# Binder changes against a Bacteroidota hemoglobin

A histidine stands out among the mostly nonpolar side chains of this site on a hemoglobin from Bacteroidota. The binder is a 68-residue miniprotein that lays its first helix across the site, with two more helices reaching the rim. All structures and outcomes here come from prediction, and none from experiment.

Target: MTLSEIDTVQQSLRSLAVTDRAAMGAVFYDKLFTDHPNLRRMFPVDMTLQHQKLVDMLFSIVAHLDKADNFRPLLIAMGKRHLVYGVKPFHYRMVGSALLFMLQQFLKNDYTRETKQAWLACLEEVSEIMQHGKTGE

Starting binder: SSEAAAIVAFFALAYIENGYGEEAEEFLKSALKNAKEEGDEELYRILLKMRDEVRKVRKEREEKEKKQ

Predicted starting complex, target first:
């Protein structure tokens, strides 16, 4: 990611600072289950706890993009655990697609082509670190 | 199915690595109940292993956070 892309993504976080994170999480999971209906039965009937914590995780990772020492070890550890249970590139793409949809819905007119491309670069880098265990550049 | 296990792992293990141990265990509790109700024995066994790992990580993290 470029410094400009990091700044753009972090600016998106600031514009969403007053937005209801539980509502954002609800949009994410609704999209995920719409695209992949067979998954719904595996998740809690009451998703209230999960809605906000998903968004809290995303915001925490993004807030540290300029400080690789803080987030890369976390992402590597998550990716290693995922491999044990058969998590594949396809699963990262499923989640990424639902995250982008969520961001589009809540950023609205701020979801410009530049902002979308910066978020795509962010999600790709996070996914690459998790899948391949690469430490910083 | 193996697809269901991978998705549950995606979220539960992300929660535990981010310090959301209660959320990870509640998620796995629900997934275990659903796997048992559907009679998916293979998924149930995988989810039990995953819960044991989550509980171990949670305990280790709590012990570290009680450091000096």
């Amino acid at each position: 990611m470029t410094l400009s892309e990091i700044d753009t993504v972090q600016q998106s976080l600031r514009s969403l600072a007053v937005t209801d994170r539980a509502a954002m999480g609800a949009v994410f999971y609704d999209k995920l289950f719409t695209d992949h209906p067979n998954l719904r039965r595996m998740f809690p009937v009451d998703m209230t706890l999960q809605h906000q914590k998903l968004v809290d995780m995303l915001f925490s990772i993004v807030a540290h993009l300029d400080k690789a020492d803080n987030f890369r070890p976390l992402l590597i550890a998550m990716g290693k655990r995922h491999l044990v249970y058969g998590v594949k590139p396809f699963h990262y793409r499923m989640v990424g697609s639902a995250l982008l949809f969520m961001l589009q819905q809540f950023l609205k007119n701020d979801y410009t082509r530049e902002t979308k491309q910066a978020w795509l670069a962010c999600l790709e880098e996070v996914s690459e670190i998790m899948q391949h265990g690469k430490t910083g550049e | 199915s193996s697809e269901a296990a991978a998705i549950v792992a995606f979220f539960a293990l992300a929660y535990i690595e981010n310090g959301y141990g209660e959320e990870a265990e509640e998620f796995l509790k629900s997934a275990l109940k659903n796997a048992k109700e559907e009679g998916d024995e293979e998924l149930y066994r995988i989810l039990l292993k995953m819960r044991d790992e989550v509980r171990k990580v949670r305990k280790e993290r709590e012990e570290k956070e009680k450091k000096q």

That histidine is target His82. Changes always refer to the binder, and each design is compared with the template, the best design up to that point.

## p.Ile7Pro/p.Phe10Tyr/p.Ala14Gln/p.Ala31Leu

These changes may render the binder far less potent than the template in the prediction. No reliable pose emerges. In the template, binder Ile7 lies against target Leu39, Phe43, His91 and Met94, and binder Phe10 sits beside target His82. Proline could disrupt the helix carrying both, though no change is isolated.

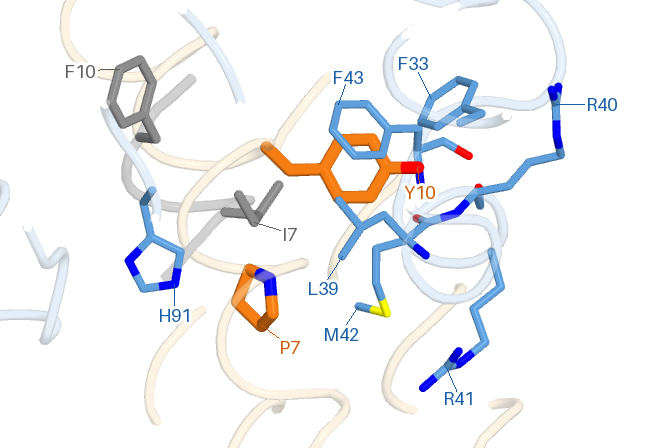
Binder p.Phe10Tyr/p.Ile7Pro laid onto the template's pose near target Leu39, Phe43 and His91, with old side chains gray, new ones orange and target residues blue. Only one of the repeated predictions is pictured each time, with dashes for its possible hydrogen bonds; the text counts only contacts that most of the models share.

## p.Phe10Leu/p.Glu17Asn/p.Tyr20Phe/p.Ala31Leu

Following these changes, the binder is predicted to bind far less tightly. Its placement is uncertain. Position 10 loses its ring, and binder Asn17 lacks the charge that pairs Glu17 with target Arg81. Leucine at 31, shared with the previous design, might also crowd target Met42.

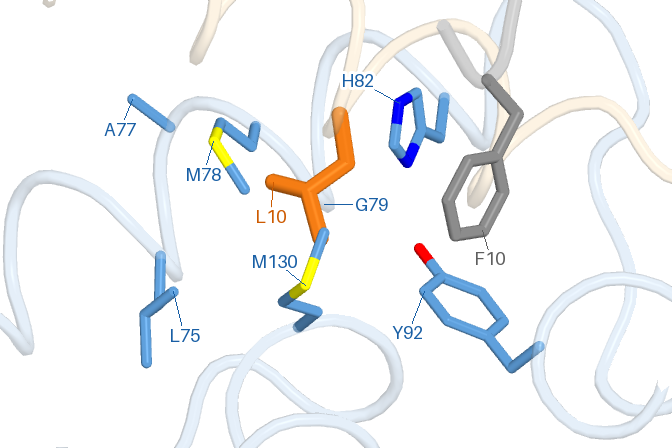
Binder p.Phe10Leu laid onto the template's pose near target Met78, His82 and Tyr92.

## p.Phe10Asn/p.Ser30Glu

Flag on this pair: possible large loss of predicted affinity. No dependable complex forms. A short amide replaces the ring among target His82, Val87, His91, Tyr92 and Val95, and a long acid replaces the serine beside target Pro44. Either could be responsible.

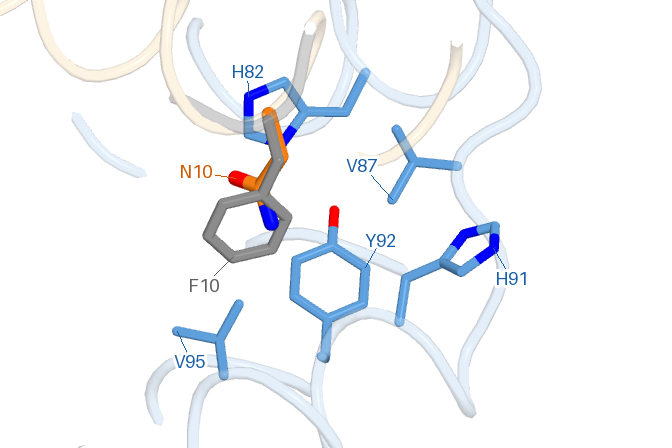
Binder p.Phe10Asn with target His82, Val87, His91, Tyr92 and Val95.

## p.Ala5Ser/p.Tyr15Phe/p.Ile46Lys/p.Met50Ile

The predicted binding call for this set is no change, and the template stays. Binder Phe15 gives up the tyrosine's hydrogen bonds to target Tyr29 and the Gln50 backbone, but still meets target Gln50, Lys53 and Met57. The ring may therefore matter more than the hydroxyl. Binder Ile50 keeps contact with target Tyr85, while binder Lys46 loses it.

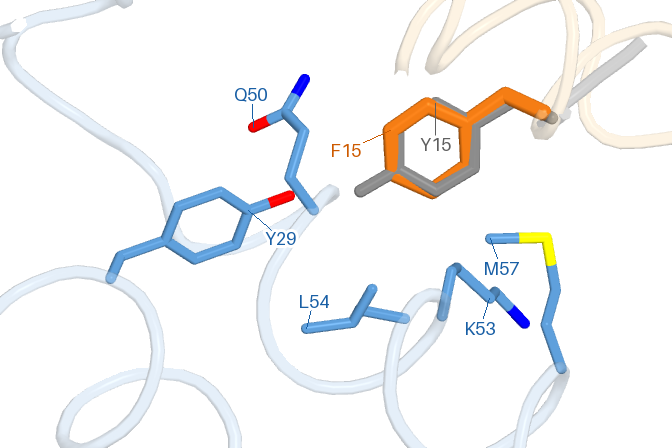
Binder p.Tyr15Phe with target Tyr29, Gln50, Lys53 and Met57.

## p.Ile7Thr/p.Tyr15Met

This pair may render the binder less potent, by prediction. Of the isoleucine's partners, binder Thr7 retains only target Leu39, and binder Met15 merely grazes target Gln50 and Met57. Binder Glu3 also lets go of target His91. A smaller, polar residue and a flexible chain probably fill these spaces less well.

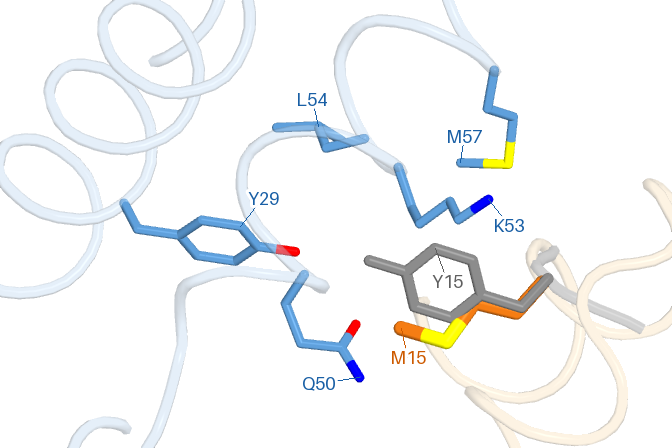
Binder p.Tyr15Met with target Tyr29, Gln50, Lys53 and Met57.

## p.Asn18Phe/p.Tyr20Phe/p.Glu23Thr/p.Val57Ile

Following these changes, the binder is expected to bind more tightly, and this design becomes the template. Binder Asn18 reaches only target Met57 and Leu74, whereas Phe18 adds Ser60, Ile61, Phe71 and Met78. An aromatic ring suits this largely nonpolar pocket and is a plausible source of the gain.

The other changes may contribute too. Binder Phe20 adds contact with target Asp56, binder Thr23 makes a backbone hydrogen bond to target Gln50, and binder Ile57 settles against target Arg81.

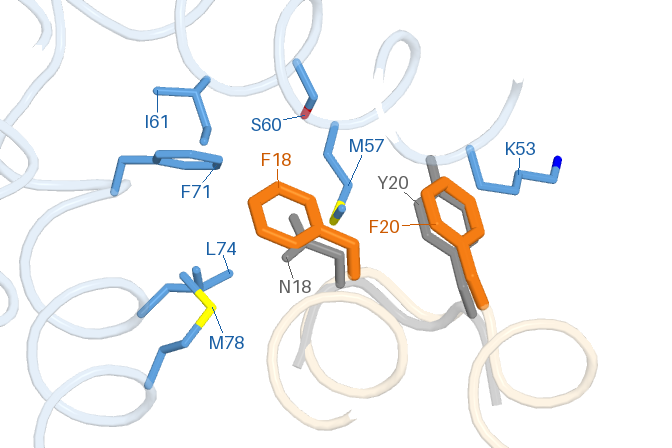
Binder p.Asn18Phe/p.Tyr20Phe with target Lys53, Met57, Ile61, Phe71, Leu74 and Met78.

## p.Ala5Ser/p.Ile7Val/p.Phe18Asp/p.Ser30Glu

Flag on this set: possible large drop in modelled affinity. The binder has no trustworthy pose. Aspartate at 18 would put a charge in the nonpolar pocket, and valine shortens position 7. Glutamate again replaces binder Ser30, which in this template hydrogen-bonds to the backbone of target Met42 and Phe43.

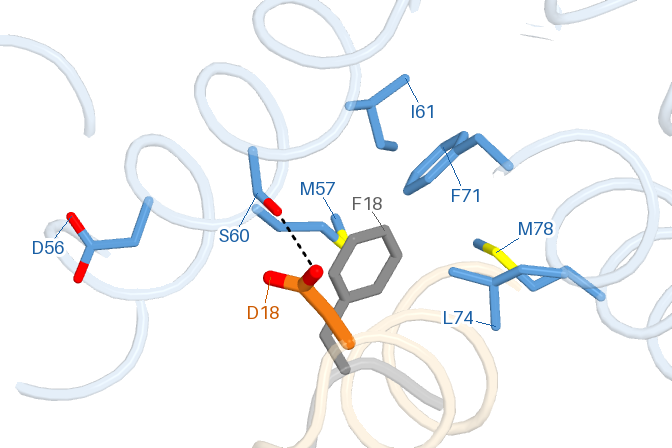
Binder p.Phe18Asp with target Met57, Ile61, Phe71, Leu74 and Met78.

## p.Ala5Met/p.Ala6Trp

The computed binding call for this pair is no change, so neither is kept. Binder Met5 rests on target Tyr85. Binder Trp6 leaves the alanine's partner, target Val87, and covers target Leu39, His91, Met94 and Val95. Binder Ile7 meanwhile loses target His91 and Met94, suggesting that tryptophan largely takes over surface already in use.

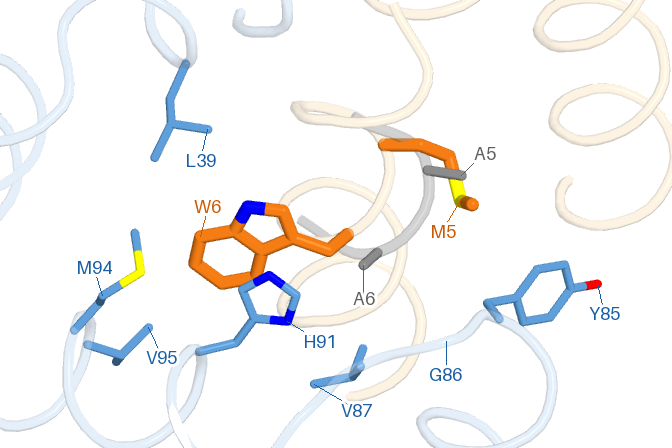
Binder p.Ala6Trp/p.Ala5Met with target Leu39, Tyr85, His91, Met94 and Val95.

## p.Val8Ser/p.Phe10Gln/p.Phe20Tyr/p.Phe27Val

These changes may leave the binder about as potent as the template in the prediction, and none is carried forward. Binder Gln10 loses the ring's contacts with target Tyr92 and Val95, but keeps the backbone hydrogen bond to target His82 and adds one to the His91 backbone. That may compensate, so a ring here appears dispensable. Binder Ser8 releases target Met42, and binder Val27 retains target Phe43 but not Pro44.

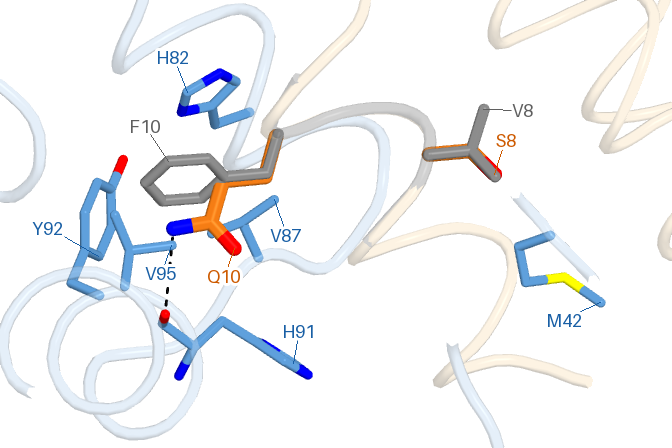
Binder p.Phe10Gln/p.Val8Ser with target Met42, His82, Val87 and His91.

## p.Ser30Leu/p.Leu43Ile

Following this pair, the binder is predicted to bind less tightly. Binder Leu30 still touches target Pro44 but has no hydroxyl to bond with the backbone of target Met42 and Phe43. Binder Ile43 moves closer to target Met42, while binder Phe10 and Phe11 each lose some contact. The missing hydrogen bonds are a likely cost.

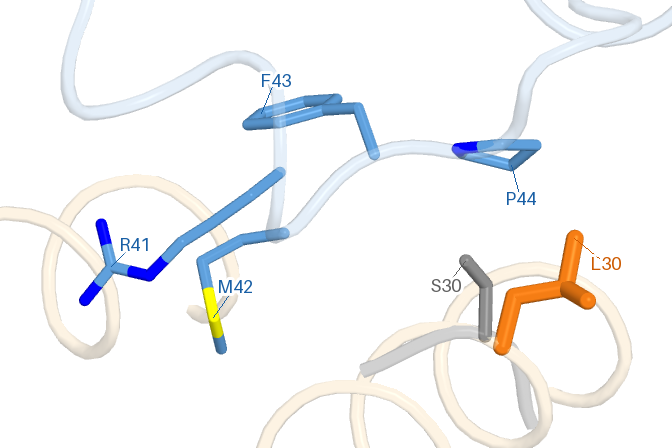
Binder p.Ser30Leu with target Met42, Phe43 and Pro44.

## p.Ala6Leu/p.Glu26His/p.Ala31Gln/p.Glu38Gly

Flag on this set: possible steep loss of computed affinity. No convincing pose remains to explain it. Glycine removes the salt bridge from binder Glu38 to target Arg41 and may loosen the second helix. Position 31, beside target Met42, is enlarged once more. Bulk alone at position 6 seems an unlikely cause, since tryptophan is tolerated.

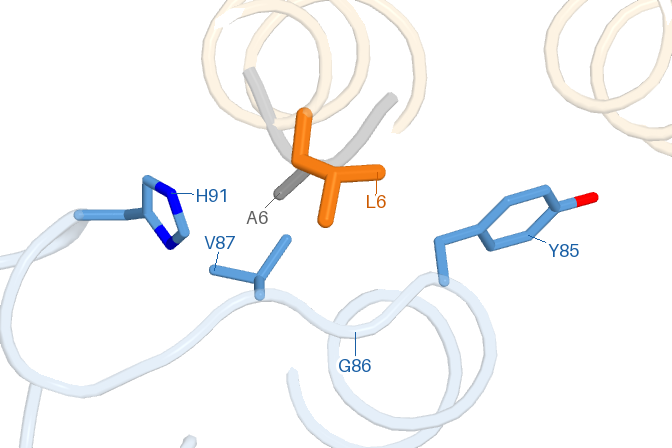
Binder p.Ala6Leu with target Tyr85, Gly86, Val87 and His91.

## p.Leu13Gly/p.Tyr15Gly

The predicted binding call for this pair is a large loss. Binder Leu13 lies against target Arg81, His82 and Tyr85, and binder Tyr15 bonds to target Tyr29 and Gln50. The glycines only brush the target. They probably leave gaps on both sides of the main helix and make it less stable.

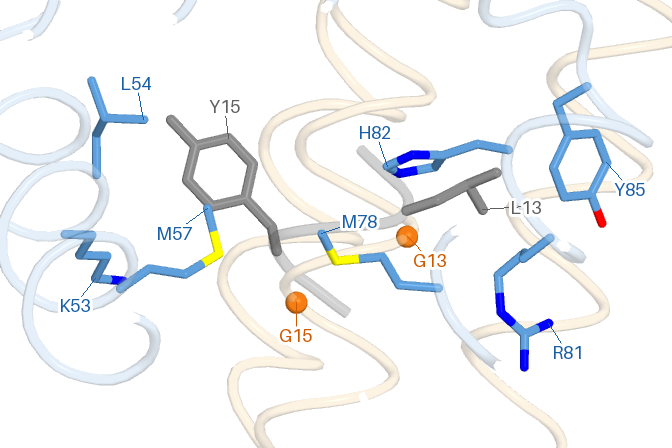
Binder p.Tyr15Gly/p.Leu13Gly with target Lys53, Met57, Arg81, His82 and Tyr85.

## p.Ala9Met/p.Glu17Gln

This pair may render the binder less potent, according to the prediction. Binder Gln17 still meets target Leu74 and Met78, but its salt bridge to target Arg81 becomes a neutral hydrogen bond. Binder Met9 keeps target Tyr85 and loses the backbone bond to target His82. The charge may matter, though the effects are not separated.

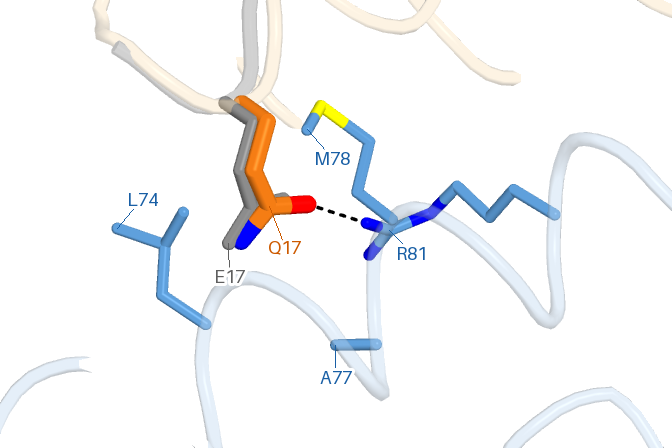
Binder p.Glu17Gln with target Leu74, Met78 and Arg81.

## p.Ala4Leu/p.Ala14Ser

Following this pair, the binder is expected to bind more tightly, and both changes enter the template. Binder Ser14 keeps the alanine's contact with target Met57, adds target Met78 and hydrogen-bonds to target His82, while binder Ala9 loses its own bond to that histidine. A small hydroxyl seems well suited to a polar partner in tight surroundings. Binder Leu4 offers target Met42 a larger nonpolar side chain and may share the credit.

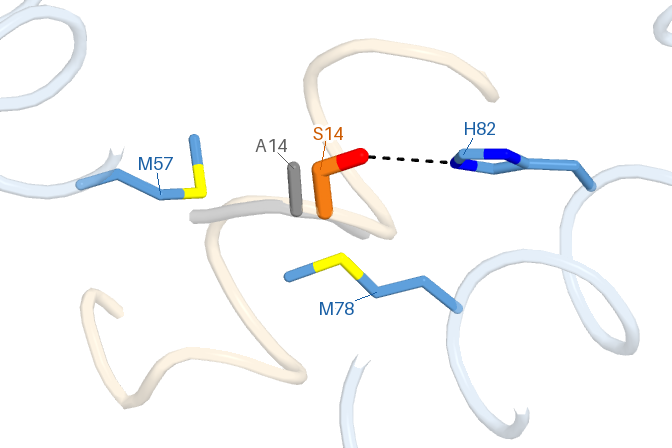
Binder p.Ala14Ser with target Met57, Met78 and His82.

## p.Glu17Pro/p.Ser30Gly

Flag on this pair: possible large loss of predicted affinity. Binder Pro17 stays near target Leu74 and Met78 but cannot pair with target Arg81. Binder Gly30 loses the serine's hydrogen bonds and has no lasting target contact. Both residues are poor helix formers, and distortion could explain why binder Tyr15 also loses its bonds to target Tyr29 and the Gln50 backbone.

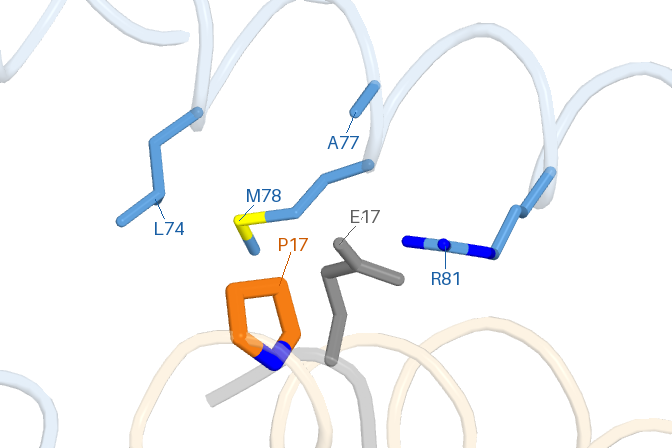
Binder p.Glu17Pro with target Leu74, Ala77, Met78 and Arg81.

## p.Ala6Phe/p.Phe20Glu

The modelled binding call for this pair is a loss. Binder Glu20 forms a salt bridge with target Lys53 but gives up the ring's contacts with target Asp56 and Met57. The charge pair may not repay that lost surface. Binder Phe6 meets target Gly86 in place of Val87, and binder Leu4 shifts from target Met42 to Met94.

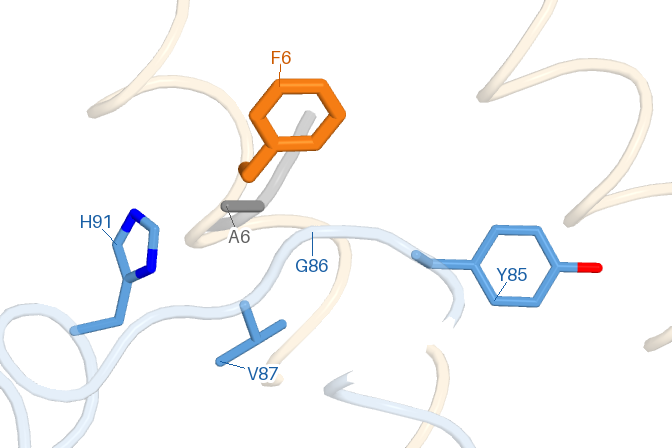
Binder p.Ala6Phe with target Tyr85, Gly86, Val87 and His91.

## p.Phe20Tyr/p.Phe27Leu

This pair may render the binder more potent in the prediction, and it becomes the template. Binder Tyr20, the starting residue restored, meets target Lys53, Asp56 and Met57 just as phenylalanine does. Binder Leu27 keeps target Phe43 and drops Met42. These contacts do not explain the gain, although binder Tyr15 picks up target Leu54 and binder Glu17 lies closer against target Arg81.

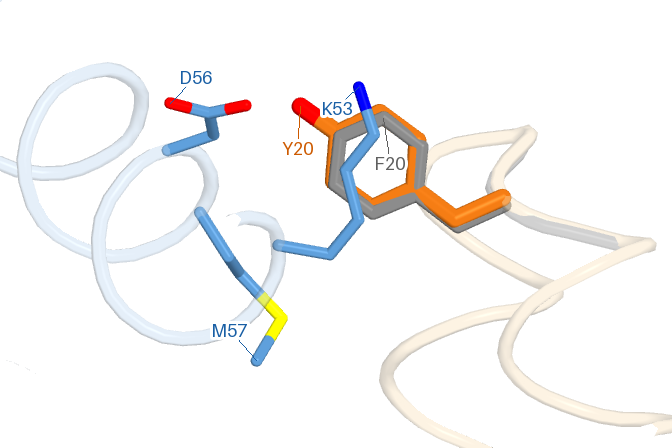
Binder p.Phe20Tyr with target Lys53, Asp56 and Met57.

## p.Phe11Tyr/p.Glu17Ala/p.Phe18Met/p.Leu47Gln

Following these changes, the binder is predicted to bind far less tightly. The pose shifts. Binder Phe11 nests among target Phe28, Tyr29, Leu32, Phe43 and Val95, whereas Tyr11 meets target Val126 instead, perhaps because the cluster cannot accommodate a hydroxyl. Binder Ala17 loses the salt bridge to target Arg81, and binder Met18 retains only target Phe71, so the cause may be shared.

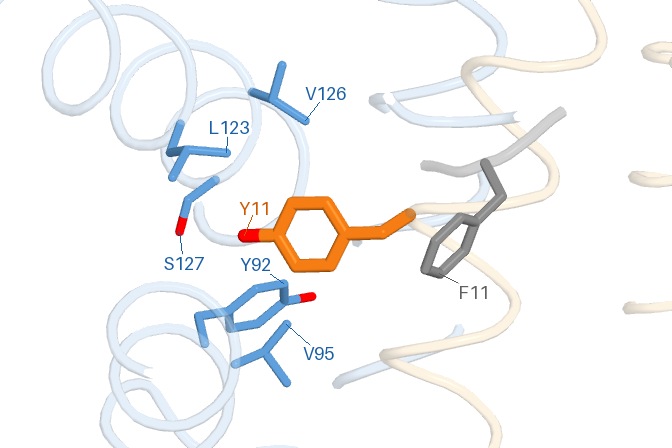
Binder p.Phe11Tyr with target Tyr92, Val95, Leu123 and Val126, with the old binder laid onto the new pose.

## The resulting binder

The best design overall carries p.Ala4Leu/p.Ala14Ser/p.Asn18Phe/p.Glu23Thr/p.Phe27Leu/p.Val57Ile. It is predicted to bind far better than the start, with a confidently modelled interface.

Sequence: SSELAAIVAFFALSYIEFGYGETAEELLKSALKNAKEEGDEELYRILLKMRDEVRKIRKEREEKEKKQ

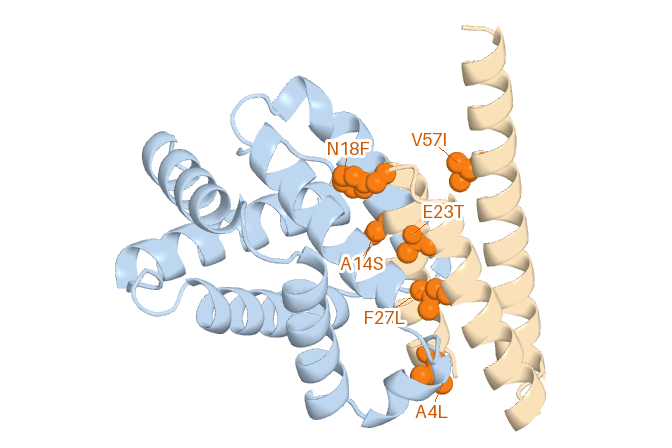
The whole final complex, with the target pale blue, the binder pale orange and side chains that differ from the start shown as orange spheres.

## What the target wants

The predictions favor a first helix with large nonpolar side chains: binder Ile7 against target Leu39 and Phe43, binder Phe11 in the cluster around target Phe28, and binder Phe18 in the pocket lined by target Ile61 and Phe71. Binder Leu13 covers target Arg81 and Tyr85. Positions 15 and 20 do best with an aromatic ring near target Lys53 and Met57, while position 10 accepts phenylalanine or, in one combination, glutamine.

The favored polar contacts are binder Ser14 to target His82, binder Glu17 to target Arg81, and binder Ser30 to the backbone of target Met42 and Phe43.

Designs fare worse in the predictions when they put proline or glycine in the contacting helices, shrink position 7, place an acid at 18 or 20, replace Glu17 or Ser30, or enlarge Ala31. Every design combines changes, so these preferences are inferences about individual positions.